# A nanobody against a Prevotella transglycosylase SLT domain protein

The most distinctive residue of this site is a phenylalanine set between two aspartates at the very end of the chain. The target is a transglycosylase SLT domain-containing protein from Prevotella, possibly just one domain of it, and the binder is a nanobody.

Target sequence: MMLAFVSTGANAANENDDFDWSPVVDAIIHVESRGNANARNGQYVGVLQMSPTVVKAVNQILKQKGLKRRFSLADRYSVSKSREMFEIFMSYYNPNNSIEKAIRMWKGGTGYSIRATQKYFRKVMQHIDFD

Starting nanobody: QVQLQESGGGLVQPGGSLRLSCSASGSTSGIKPMGWYRQALGKQRELVANIWRGGRTVYIDSVKGRFTISRDNAKNMVYLQMNSLKPEDTAVYFCNAIVRLYPGSDEVEEYWGQGTQVTVSS

Every structure and outcome here is a model's prediction, with no experiment behind it. Numbering is sequential along each chain, without an antibody scheme.

The nanobody's CDR2 meets the target's tail, Ile128 to Asp131, which includes that phenylalanine, Phe130. Its framework covers target Phe121 and Met125 on the preceding helix, while CDR3 pairs charges with target Arg34, Arg122 and Asp129. All replacements are in the nanobody, and each mutant is compared with the baseline, the best design so far.

## CDR2 and the charges of CDR3

N50R + W52R + E107R + V108Y is strongly disfavored by the calculation, which cannot place the nanobody reliably. Binder Asn50 normally rests on target Met125, and Trp52 lies across the tail, hydrogen bonding to the Ile128 backbone. Arginines probably suit this greasy surface poorly, and Arg107 would turn a salt bridge with target Arg34 into repulsion.

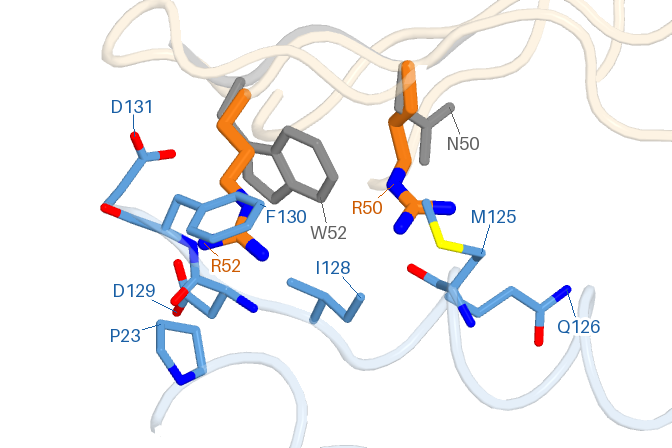
W52R and N50R laid onto the earlier pose near target Met125, Ile128 and Phe130, with old side chains gray, new ones orange and target residues blue. Throughout, dashed lines are the polar contacts of just the one model drawn; only those that persist from model to model count as bonds in the text.

R53L + I98A is predicted to be harmless, but no improvement, so the baseline stays. Binder residue 53 holds target Asp131 through its backbone, which leucine does equally well. Binder Ile98 only grazes target Gln126, so alanine gives up little.

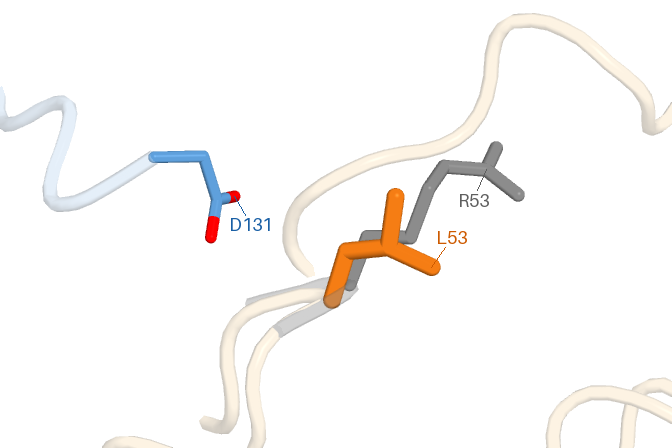
R53L beside target Asp131.

For W52I + E110H the predicted effect is strongly negative, and no dependable binding mode emerges. Isoleucine lacks the indole's broad face and NH donor. Histidine removes the carboxylate with which binder Glu110 engages target Arg122 and Gln126. Either loss could be responsible.

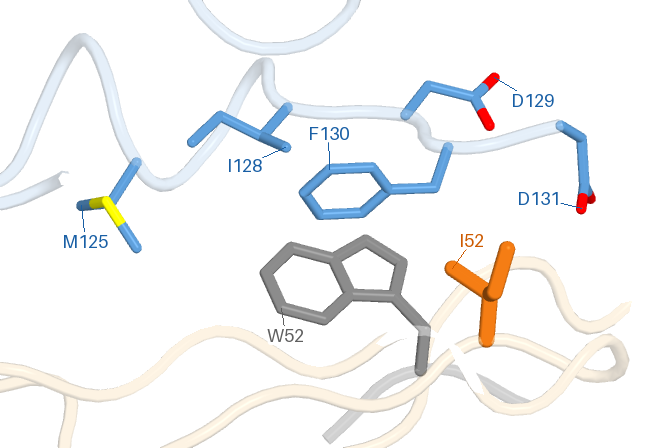
W52I beside target Ile128, Phe130 and Asp131.

V58I + E107M is disfavored. Binder Val58 sits among target Ile99, Met125 and Phe130; isoleucine keeps these neighbors and also reaches Ile128. Met107, however, gives up the salt bridge to target Arg34, a plausible source of the cost.

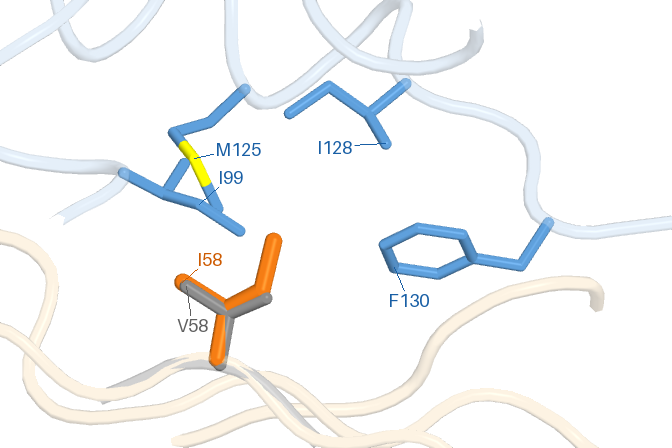
V58I among target Ile99, Met125, Ile128 and Phe130.

G54N + V58Y + R100A + E110Q is predicted to be very harmful, leaving the placement uncertain. It removes the charges that pair with target Asp129 and Arg122, puts a large ring in valine's niche, and alters the glycine whose backbone bonds to target Asp131. Their effects cannot be separated.

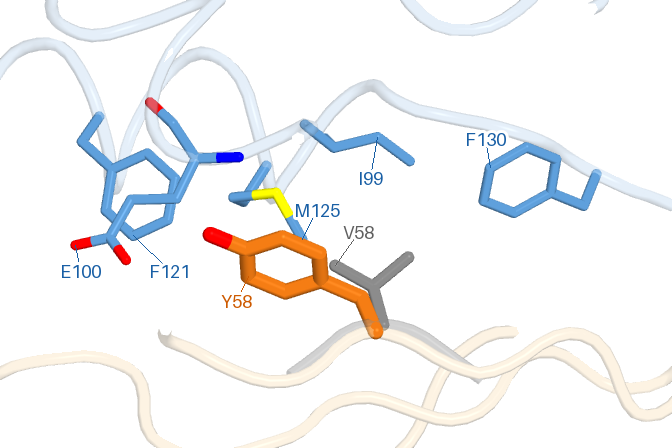
V58Y laid onto the earlier pose, near target Ile99, Phe121, Met125 and Phe130.

The calculation disfavors V58F + E107D. Asp107 preserves the bridge to target Arg34, which points suspicion at Phe58. The ring gains target Phe121 but loses Phe130, while binder Asn50 leaves target Met125 and binder Asp61 loses its bond to target Ser98. Extra bulk seems to disturb the surrounding fit.

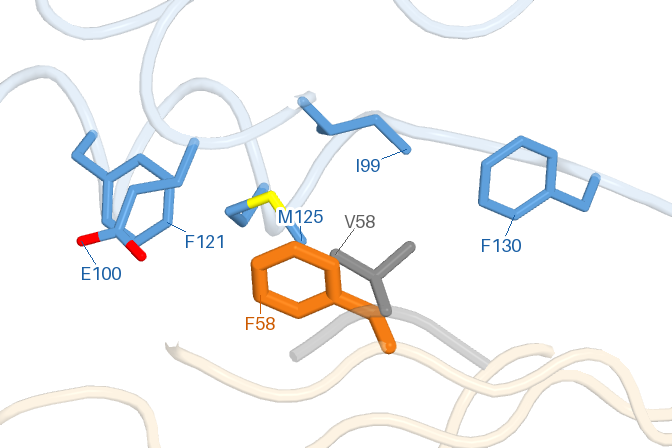
V58F among target Ile99, Phe121, Met125 and Phe130.

## The target's C-terminal tail

W52V + R56V has a strongly negative predicted effect, and the model settles on no trustworthy complex. Both original side chains lie against target Phe130, and two short valines probably cannot cover it.

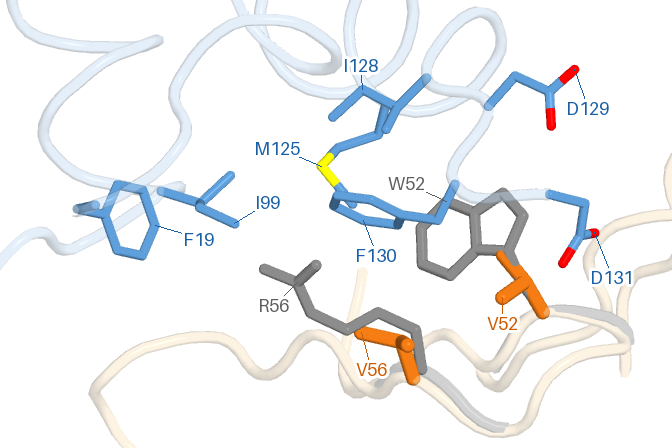
W52V and R56V laid onto the earlier pose, near target Ile128 and Phe130.

W52I + R56I is also strongly disfavored. Here the nanobody shifts: both isoleucines leave target Phe130 and meet Pro23, and binder Arg53 finds target Asp26. The framework's contacts with target Arg122 and Gln118 disappear. Hydrophobicity alone apparently cannot hold CDR2 in register.

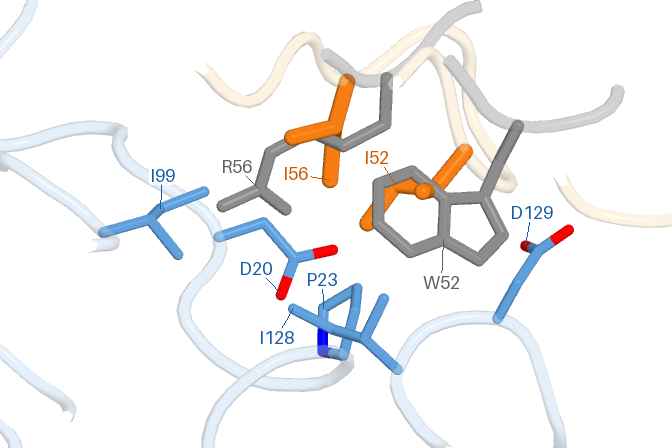
W52I and R56I near target Pro23, Ile128 and Asp129, with the old binder laid onto the new pose.

G54R + I98V is predicted to be helpful and becomes the baseline. Arg54 keeps glycine's backbone bond to target Asp131, lies against that residue and adds a hydrogen bond to its backbone. Binder Trp52 also gains contact with target Asp129. Val98 still only brushes target Gln126, so the likelier contributor is arginine, a natural partner for an acidic chain end.

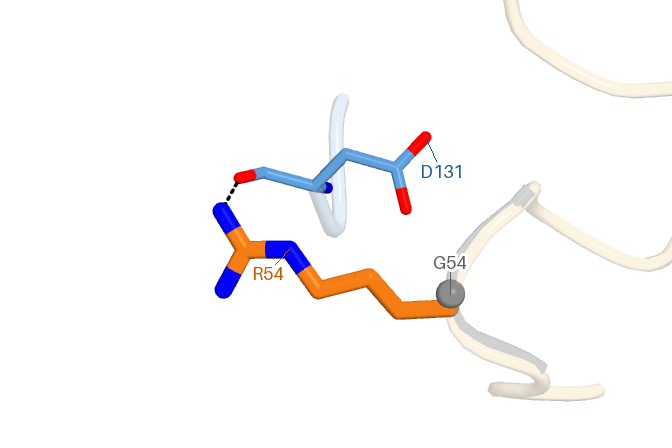
G54R beside target Asp131.

R53K + V58I, conservative as it looks, is predicted to be very harmful. Both positions keep their contacts, and binder Arg54 loses its new bond to the target's Asp131 backbone. That hardly explains so large a drop.

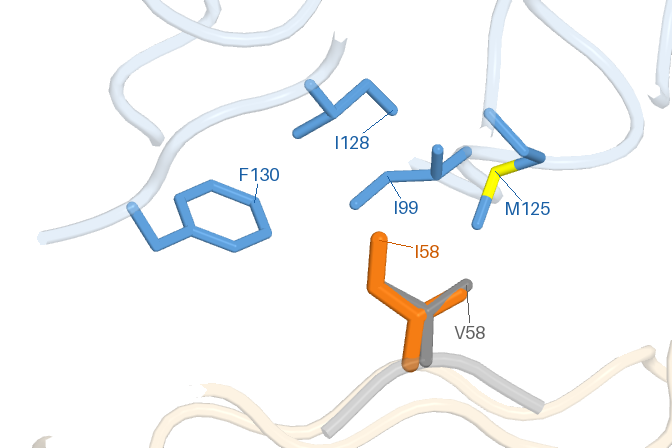
V58I among target Ile99, Met125, Ile128 and Phe130.

The predicted effect of P33T + R56H is positive, and both replacements are carried forward. His56 retains the contact with target Phe130, now ring against ring. Thr33 makes no lasting contact, but its neighbor Lys32 now bonds to the target backbone at Gln126 and Ile128, perhaps because removing proline frees CDR1. The gain comes despite binder Arg54 losing its bond to the Asp131 backbone and Asp106 loosening from target His30.

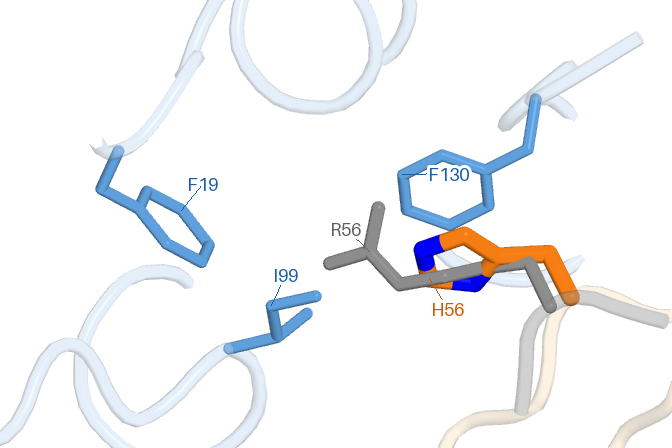
R56H near target Phe19, Ile99 and Phe130.

W52F + R53T is disfavored. Phenylalanine still covers target Ile128 and Phe130, but cannot donate the hydrogen bond to Ile128 and no longer reaches Asp129 or Asp131. Thr53 also loses the backbone bond to Asp131. An aromatic ring seems to do only part of tryptophan's job.

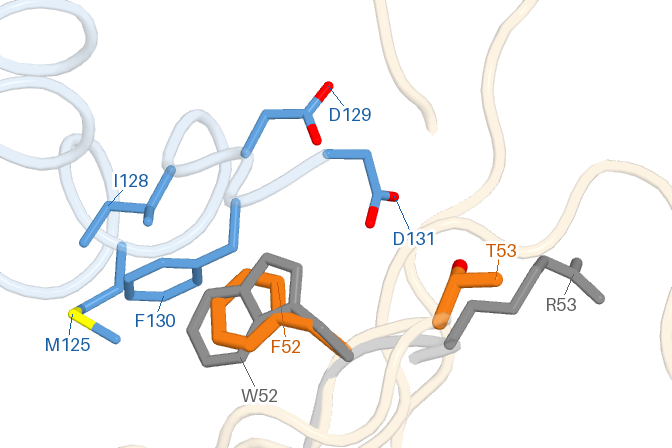
W52F and R53T beside target Ile128 through Asp131.

## The helix from Arg122 to His127 and its neighbors

K32R + W52Y + D106V + E110L is strongly disfavored, with no reliable docking. Leucine cannot pair with target Arg122, and tyrosine's hydroxyl sits differently from the indole NH that bonds to Ile128. Both are plausible causes, though neither is isolated.

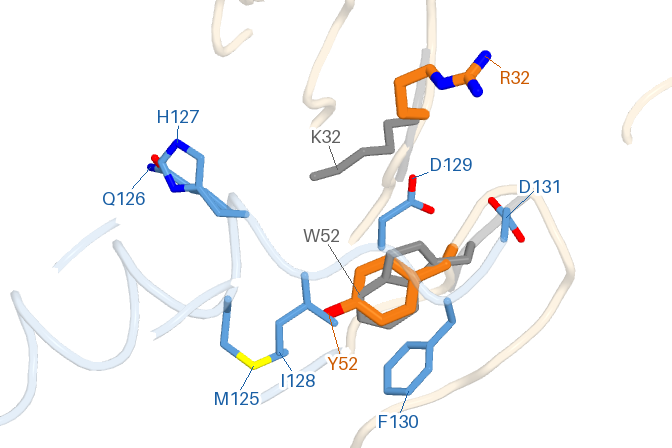
W52Y and K32R laid onto the earlier pose, near target Gln126, Ile128 and Phe130.

For N50D + V98Y the predicted effect is strongly negative. Tyr98 presses against target Gln126, but binder Glu110 loses its close fit there, and the framework releases target Arg122 and Gln118. Asp50 all but leaves target Met125. The ring may wedge the partners apart, and a charge beside methionine is probably costly.

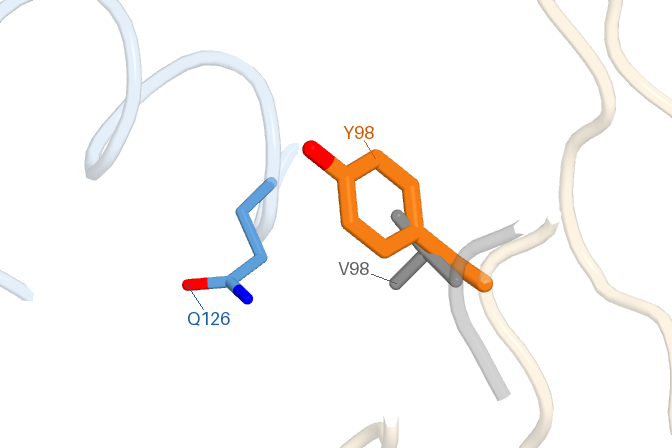
V98Y beside target Gln126.

M34I + R100D + E109Y + E110D is favored by the calculation and becomes the baseline. The shorter Asp110 keeps the salt bridge to target Arg122 and the hydrogen bond to Gln126, which binder Val108 now lies against. Binder Asp106 takes over target Arg34 from Glu107. Asp100 abandons the bridge to target Asp129, so that pair appears dispensable here. Ile34 and Tyr109 make no persistent target contact, and no single replacement can claim the gain.

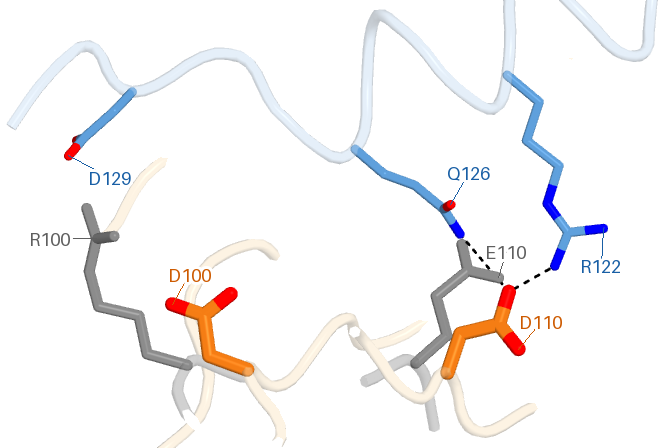
E110D and R100D with target Arg122, Gln126 and Asp129.

R54D + D106S is predicted to be harmful. Asp54 sets a negative charge beside target Asp131, and binder residues 52, 53 and 54 all lose their hold on it. Ser106 makes backbone bonds to target His30 and His127 but forfeits the bridge to Arg34. Both changes appear to spoil the charge match.

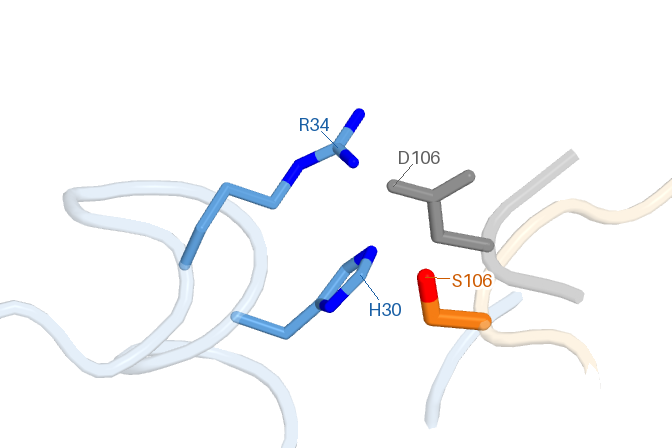
D106S near target His30 and Arg34.

The calculation disfavors K32R + H56N + V108N + D110N. Arg32 and Asn56 preserve their predecessors' contacts, and Asn108 bonds to the backbone of target Gln126. Neutral Asn110 keeps Gln126 but loses the bridge to Arg122. Binder Arg54 gains a salt bridge to target Asp131, yet CDR2's backbone bonds to it vanish. These losses seem to outweigh the gains.

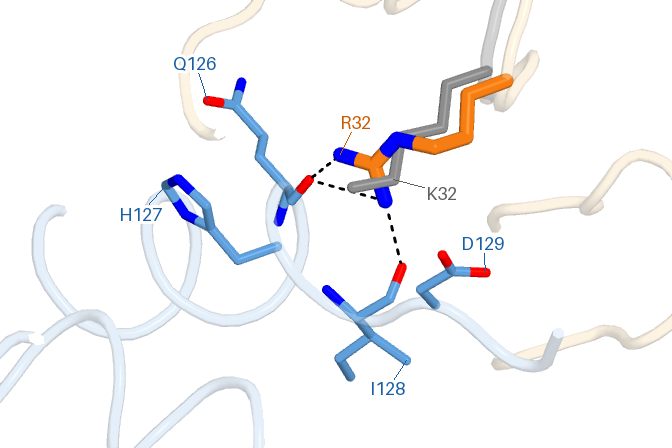
K32R beside target Gln126 through Asp129.

W52R + R53H is predicted to be very harmful, and the model cannot position the nanobody with confidence. The acidic tail might seem to invite arginine, but position 52 also faces target Ile128 and Phe130, which probably need the flat indole.

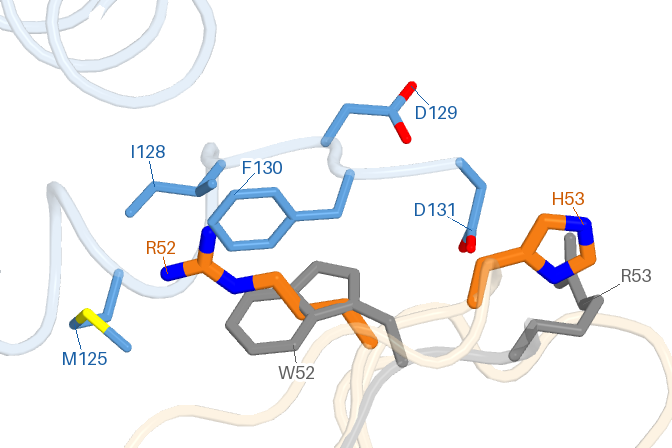
W52R and R53H laid onto the earlier pose, near target Ile128, Phe130 and Asp131.

## The whole interface

The best design carries P33T + M34I + G54R + R56H + I98V + R100D + E109Y + E110D. The calculation strongly favors it over the start and is confident of its interface.

Final nanobody: QVQLQESGGGLVQPGGSLRLSCSASGSTSGIKTIGWYRQALGKQRELVANIWRRGHTVYIDSVKGRFTISRDNAKNMVYLQMNSLKPEDTAVYFCNAVVDLYPGSDEVYDYWGQGTQVTVSS

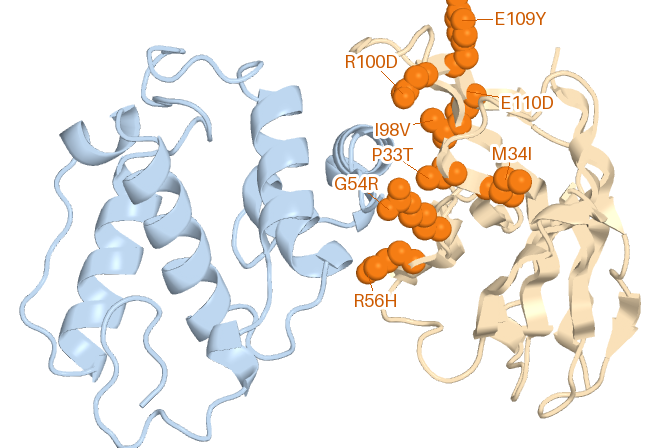
The final complex, target pale blue and binder pale orange, with side chains that differ from the start as orange spheres.

The predictions favor a binder that grips the tail with Trp52, covering target Ile128 and Phe130 while bonding to the backbone. Every mutant that replaces it fares worse, though each carries other changes too. Around it they favor a compact valine at 58, histidine at 56 against Phe130, arginine at 54 beside Asp131, and Lys32 reaching the target backbone. Position 53 works through its main chain and accepts leucine, although mutants with lysine, threonine or histidine there fare worse.

On the basic side of the site, the predictions favor carboxylates: one at 110 for target Arg122, and one at 106 or 107 for Arg34. The framework should stay seated on the helix, with binder Tyr37, Gln44, Leu47 and Ile60 covering target Arg122, Gln118, Met125 and Phe121. They argue against extra bulk at 58, a large ring at 98, a charge at 50 beside Met125, an acid at 54, and the loss of the negative charge at 110.